# Reading a minibinder interface, substitution by substitution

Our target was an HTH araC/xylS-type domain-containing protein from Alphaproteobacteria, possibly just one domain of it: MHRAQDAIAHDPVADWSVERLAHIGGASPRNFSRLFNEYAGMTVTDYVNRLKISLARDMLLNSELDIENVATRAGFASARQFRRVWQRIYNEPPSRVRLAV

We started from this 79-residue minibinder: MSRERLRALIRFLRALARHSEVRYFRRFFREIEEAVRAAERGSPDADEFLERVIERYEHRAEVDPRLRLFVIVLRIMLR

Structure prediction before any mutation:
């Protein structure tokens, strides 16, 4: 029951792939990636990871969900991947957010 | 502009909004949906309408990363 709901929410941002975004924009994946970097100053992958991390941060601040649940709901494949991306962006562990108030 | 791509944009917007309380996107969704309806009726104004949507939301997109993603995709689409 809880696993079914977690599975439904597991990868809501998987549809934000370079291929899907390029199709929407009417460009090849290579050309889309180049244009996106010109506008955004970073890759699509990095941009999407920052959106996932922002969602995870909101969950940490506004719920008592554990780290594995937060990672899954934010669209990461594992808590390990979540921690790696979080560390890259914030240079501190996700648990720090709840201590800072 | 292709109806297929506009429909794909709407599906993308709804997927992004499903997992956050982004109520301030409601007007943005409505404006994009109006462009889809115009394109479905064969109106020649769909692209210009989307350009106006980009212009209206550009300032907000500078401070909202989710909206900025959509604005960038729209700009690439309209090139």
């Amino acid at each position: 029951m809880h696993r079914a709901q977690d599975a439904i929410a597991h990868d809501p941002v998987a549809d934000w792939s370079v291929e899907r975004l390029a199709h929407i924009g009417g460009a090849s994946p290579r050309n889309f990636s180049r244009l996106f970097n010109e506008y955004a100053g970073m890759t699509v992958t990095d941009y999407v990871n920052r959106l996932k991390i922002s969602l995870a941060r909101d969950m940490l601040l506004n719920s008592e969900l554990d780290i594995e649940n937060v990672a899954t709901r934010a669209g990461f494949a594992s808590a390990r991947q979540f921690r790696r991306v979080w560390q890259r962006i914030y240079n501190e562990p996700p648990s720090r957010v709840r201590l800072a108030v | 502009m292709s109806r297929e791509r506009l429909r794909a944009l709407i599906r993308f917007l709804r997927a992004l909004a499903r997992h956050s309380e982004v109520r301030y996107f409601r007007r943005f969704f409505r404006e994009i949906e109006e462009a889809v309806r115009a394109a479905e009726r064969g109106s020649p104004d769909a692209d210009e309408f989307l350009e106006r949507v980009i212009e209206r939301y550009e300032h907000r997109a500078e401070v909202d990363p989710r909206l900025r993603l959509f604005v960038i995709v729209l700009r690439i689409m309209l090139r």

The site was largely helical. Along it lay the target's W16, L21, I24, G25, F32, L35, F36, Y39, A40, Y47 and L51, a mostly nonpolar surface, with D11, P12, V13, D15 and R20 nearby. The binder met it with helices 1 and 4.

Every structure and outcome here was computed, with each effect resting on how a predictive model rated the interface, and none was measured. Each trial was compared with the baseline, the best design up to that point.

## 1. R11N+R68S

Our first trial, R11N+R68S, was predicted to destabilize the complex greatly. In helix 1, binder R11 had sat near the target's R20, positive beside positive, whereas N11 made no lasting contact. In helix 4, R68 had hydrogen-bonded to the backbone of target Y39; the shorter S68 bonded to Y47 instead, and the binder moved. Removing a repulsion sounds attractive, but any benefit was apparently outweighed. We kept the starting design.

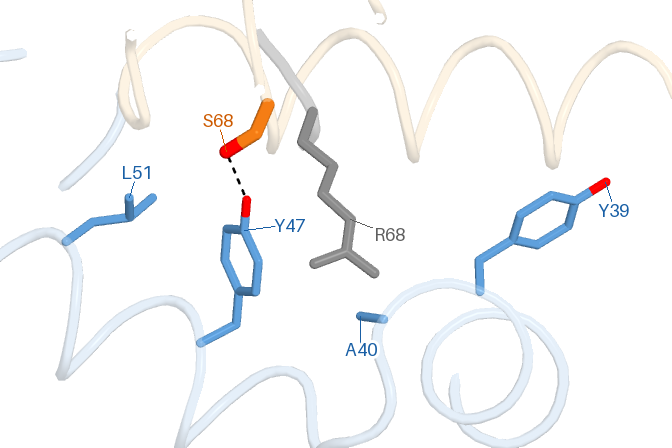
R68S near target Y39, A40, Y47 and L51, with the old side chain gray, the new one orange and target residues blue. The close-ups each come from a single predicted structure, whose polar contacts are dashed; only those that persist from model to model count as bonds in the text.

## 2. R5H+I76V

With R5H+I76V, the design was predicted to bind far worse. Binder R5, in helix 1, had rested against target I24 and G26. I76, in helix 4, had reached the target's G25, F32, L35, F36 and Y39. Both replacements were shorter and may have left gaps, but the variant could not be placed reliably, so its new contacts were unknown.

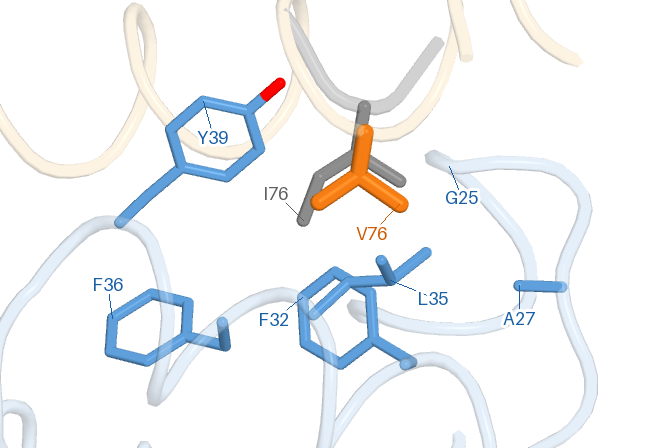
I76V among target G25, F32, L35, F36 and Y39.

## 3. R5L+R68E

R5L+R68E was also predicted to destabilize the complex severely. No trustworthy arrangement emerged. Leucine could in principle have preserved binder R5's contact with target I24, but glutamate could not donate R68's hydrogen bond to the backbone of target Y39. That made position 68 a plausible suspect, though the pair could not be separated.

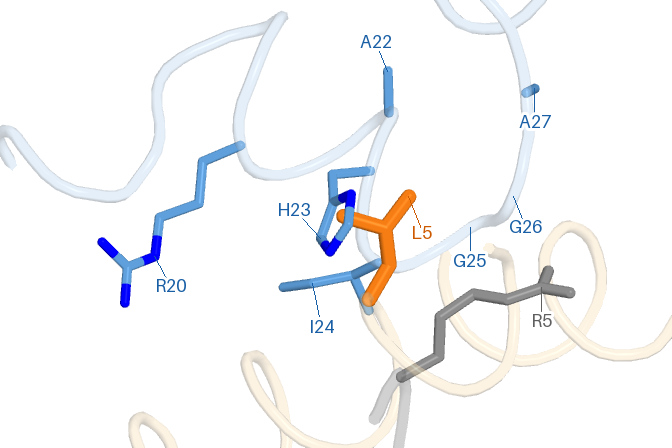
R5L, laid onto the earlier pose, near target H23, I24, G25 and G26.

## 4. L9V+I72M

Next came L9V+I72M, which was predicted to bind much worse. Binder L9, in helix 1, had touched target I24, while I72, in helix 4, lay against target F36, Y39 and A40. The variant's position was uncertain. Notice that both substitutions stayed hydrophobic: valine shortened one side chain, and methionine made the other longer and more flexible. Shape may therefore have mattered at one or both positions.

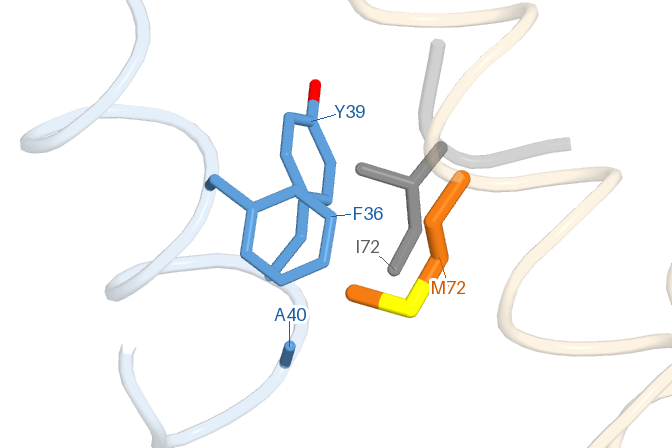
I72M, laid onto the earlier pose, beside target F36, Y39 and A40.

## 5. F12H

F12H was predicted to leave binding about the same. From helix 1, the binder's phenylalanine had contacted target W16, L21 and I24; the smaller, more polar histidine retained only I24. Perhaps a flat ring against I24 was all this position needed. With no gain, the baseline kept F12.

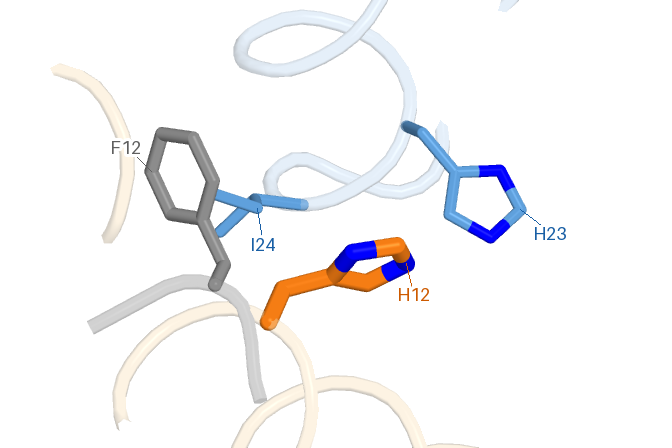
F12H beside target H23 and I24, with the old binder laid onto the new pose.

## 6. R5V+I76E

The pair R5V+I76E was predicted to destabilize the complex sharply. We had no dependable structure to inspect. Valine shortened the binder side chain that had reached target I24 and G26, while glutamate put a charge where I76 had nestled among target F32, L35, F36 and Y39. Burying a carboxylate without a partner is usually costly, although position 5 may have contributed too.

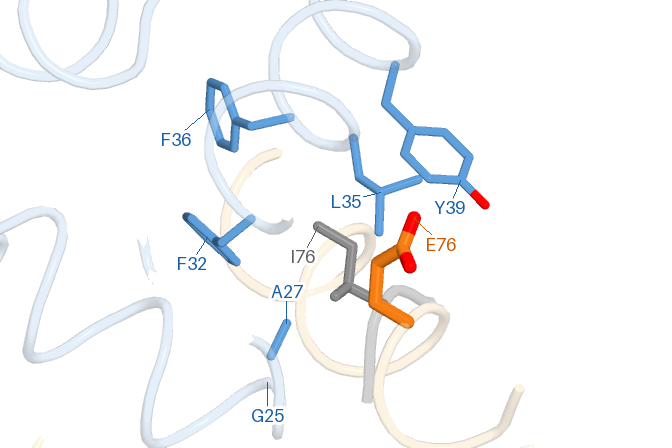
I76E, laid onto the earlier pose, among target F32, L35, F36 and Y39.

## 7. A8L

A8L, on its own, was predicted to bind far worse. Binder A8, in helix 1, had sat against target I24, and with leucine there the binder no longer had a well-defined placement. Why would a larger hydrophobic group fail beside an isoleucine? The likely answer was space: where a methyl group already made contact, three more carbons could have pushed the surfaces apart.

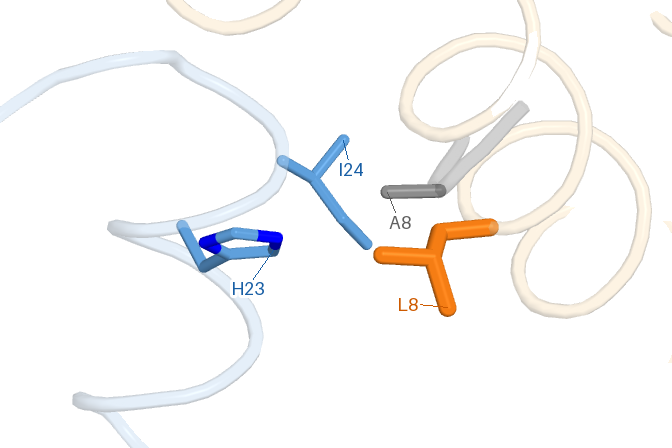
A8L next to target H23 and I24.

## 8. L9I+I76K

For L9I+I76K, the prediction was again a greatly destabilized complex. Its geometry remained unresolved. Isoleucine moved the branch point of binder residue 9, which had touched target I24. Lysine brought a positive charge to position 76, facing target F32, L35, F36 and Y39. Charges of both signs had now fared badly there, consistent with a nonpolar pocket, though each came with a second substitution.

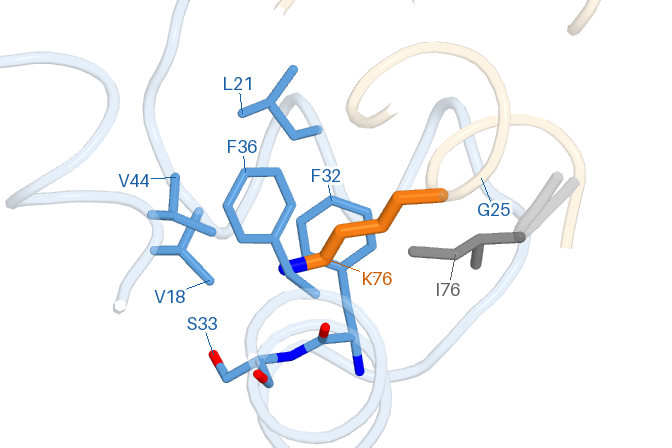
I76K, laid onto the earlier pose, near target L21, G25, F32 and F36.

## 9. H19F

H19F was predicted to stabilize the complex. In the loop after helix 1, binder H19 had only grazed target P12 and L55. Phenylalanine settled against the target's P12 and W16. Proline and tryptophan both offer good surfaces for an aromatic ring, so the gain probably came from turning a marginal contact into real nonpolar packing. This variant became the baseline.

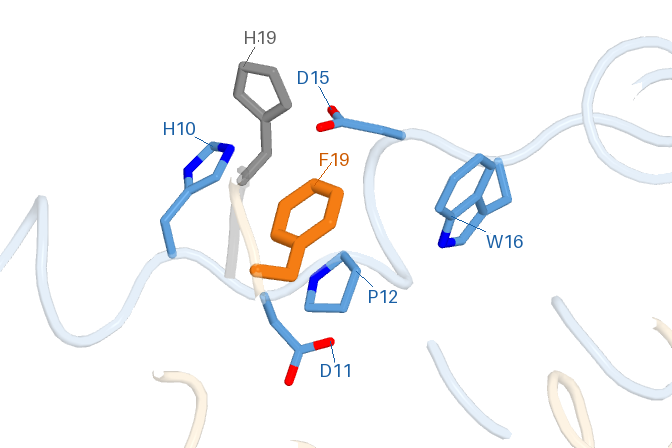
H19F near target P12, D15 and W16, with the old binder laid onto the new pose.

## 10. R68V+R75M

On that new baseline, R68V+R75M was predicted to bind far worse. Both binder arginines, in helix 4, had engaged target Y39: R68 by a hydrogen bond to its backbone, R75 by lying against it. The variant could not be positioned with confidence. Valine's side chain could not make that bond, and methionine lacked arginine's flat, charged tip, so either loss might have mattered.

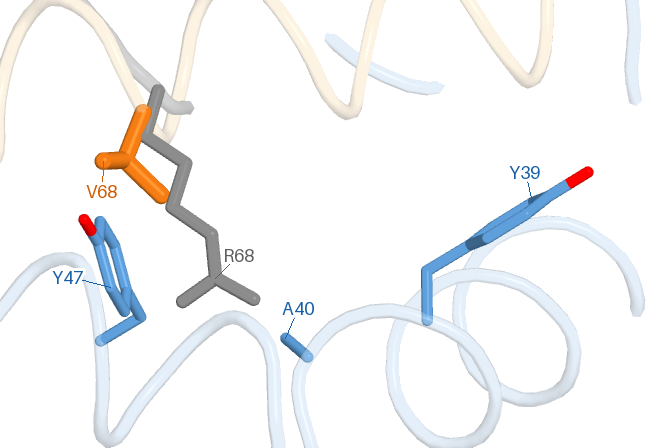
R68V near target Y39, A40 and Y47.

## 11. L69Y

The single substitution L69Y was predicted to destabilize the complex substantially. Binder L69, in helix 4, had fitted against target F36, Y47 and L51. Tyrosine kept those neighbors and added V48, but the binder shifted, and its V73 lost contact with target I24. The larger ring seemed to gain a local contact at the expense of the overall fit.

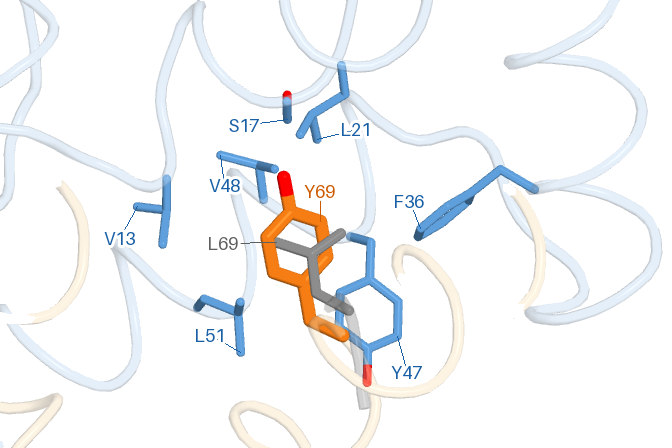
L69Y among target L21, F36, Y47, V48 and L51.

## 12. I76L

Now consider I76L, which was predicted to bind much worse. Binder I76 had contacted target F32, L35, F36 and Y39; with leucine, no reliable complex emerged. The two residues are isomers, and nothing else was changed. That suggested the pocket favored isoleucine's particular branching, with hydrophobicity alone being insufficient.

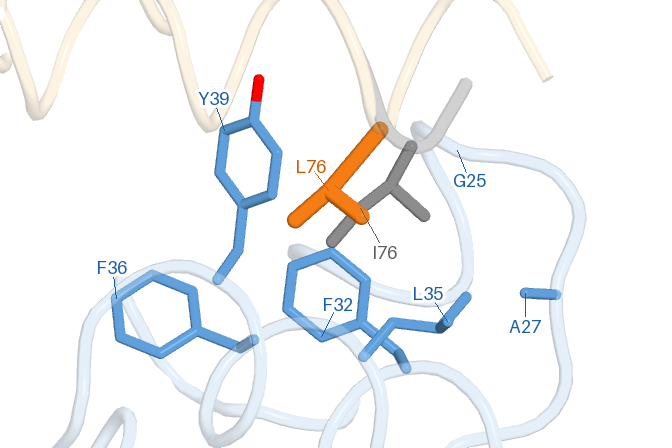
I76L among target F32, L35, F36 and Y39.

## 13. A15S+M77L

A15S+M77L was predicted to bind better. In helix 1, binder S15 touched target I24, as alanine had. In helix 4, L77 lay against target G25, as methionine had. Elsewhere, the binder's L16 gained a contact with target I24. Serine stayed small, and the less flexible leucine may have suited the surface that glycine leaves open, but neither could be credited alone. Both joined F19 in the baseline.

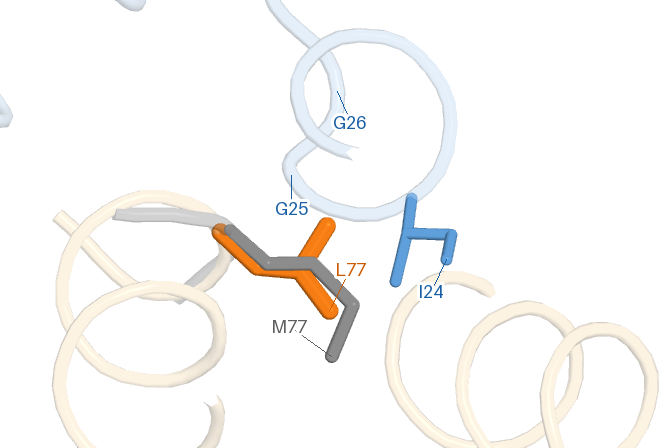
M77L beside target I24, G25 and G26.

## 14. F19H+F70L

With F19H+F70L, the complex was predicted to be strongly destabilized. Binder F19 had rested on target P12 and W16, whereas histidine merely brushed H10 and P12. In helix 4, L70 still touched target W16, as F70 had. The binder moved: its F12 gained target W16, but its L16 lost target I24, and its R18 left both a salt bridge with target D15 and the like-charged R20. This fitted the earlier advantage of F19, although losing the ring at position 70 may also have hurt.

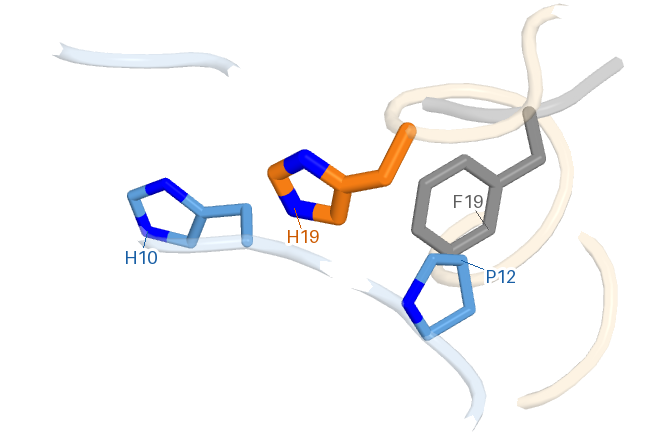
F19H near target H10 and P12, with the old binder laid onto the new pose.

## 15. R66E

The charge reversal R66E was predicted to bind far worse. Binder R66, in helix 4, had lain against target V13; glutamate made only a glancing contact with target L51. Again the binder repositioned, its L16 losing target I24 and its R18 leaving target D15 and R20, while its F12 picked up target L21. R66 had shown no salt bridge, so its reach may have mattered as well as its charge.

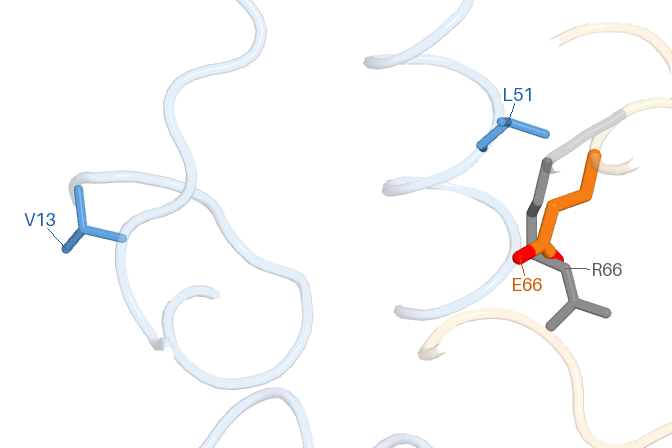
R66E near target V13 and L51.

## 16. L16I+R75K

L16I+R75K was predicted to destabilize the complex, though more moderately. Binder L16, in helix 1, had spanned target W16 and I24, but isoleucine reached only W16. K75 still lay against target Y39, as arginine had, and the binder's placement changed. The lost I24 contact offered one explanation, without clearing the lysine. The baseline stood.

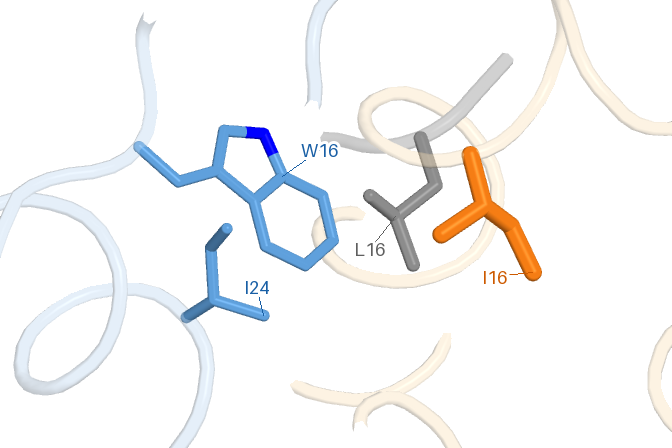
L16I beside target W16 and I24.

## What this target wants from a binder

The best design carried A15S+H19F+M77L and was predicted to bind far better than the start, with a confidently modelled interface: MSRERLRALIRFLRSLARFSEVRYFRRFFREIEEAVRAAERGSPDADEFLERVIERYEHRAEVDPRLRLFVIVLRILLR

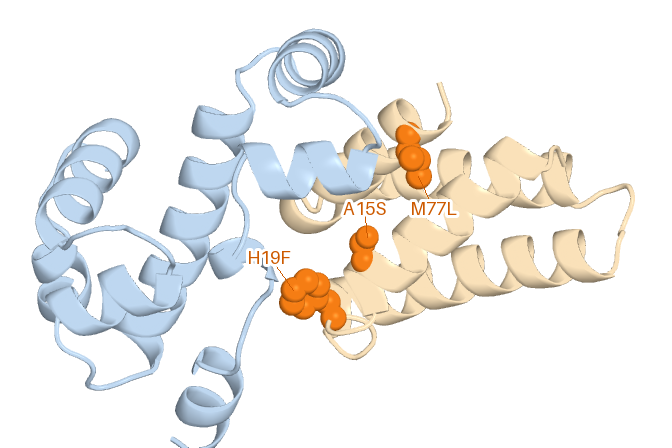
The whole final complex, with the target pale blue, the binder pale orange and the side chains that differ from the start as orange spheres.

So what did the predictions favor? First, closely fitted hydrophobic residues along binder helix 4: L69 against target L21, F36, Y47 and L51; I72 against F36, Y39 and A40; V73 against I24 and F32; and I76 against F32, L35, F36 and Y39. The evidence was clearest at binder positions 69 and 76, where one substitution sufficed for a large predicted loss.

Second, they favored covering the target's P12 and W16 with phenylalanine at binder position 19, with F70 and L16 also touching that tryptophan. Near target I24 and G25, they favored a small residue at binder position 8 and the combination of S15 and L77, while position 12 tolerated histidine.

Third, they favored keeping binder R66. The final model also had binder R18 paired with target D15, and binder Y24 hydrogen-bonded to target D11, though neither residue was varied. The case for binder R5, L9, L16, R68, F70, I72 and R75 rested on paired substitutions.

The predictions argued against extra bulk at binder positions 8 and 69, glutamate at 66, and leucine or, less certainly, a charge at 76. They favored preserving the shapes already fitted to the target and adding nonpolar contact at the edge, where the binder had scarcely reached it.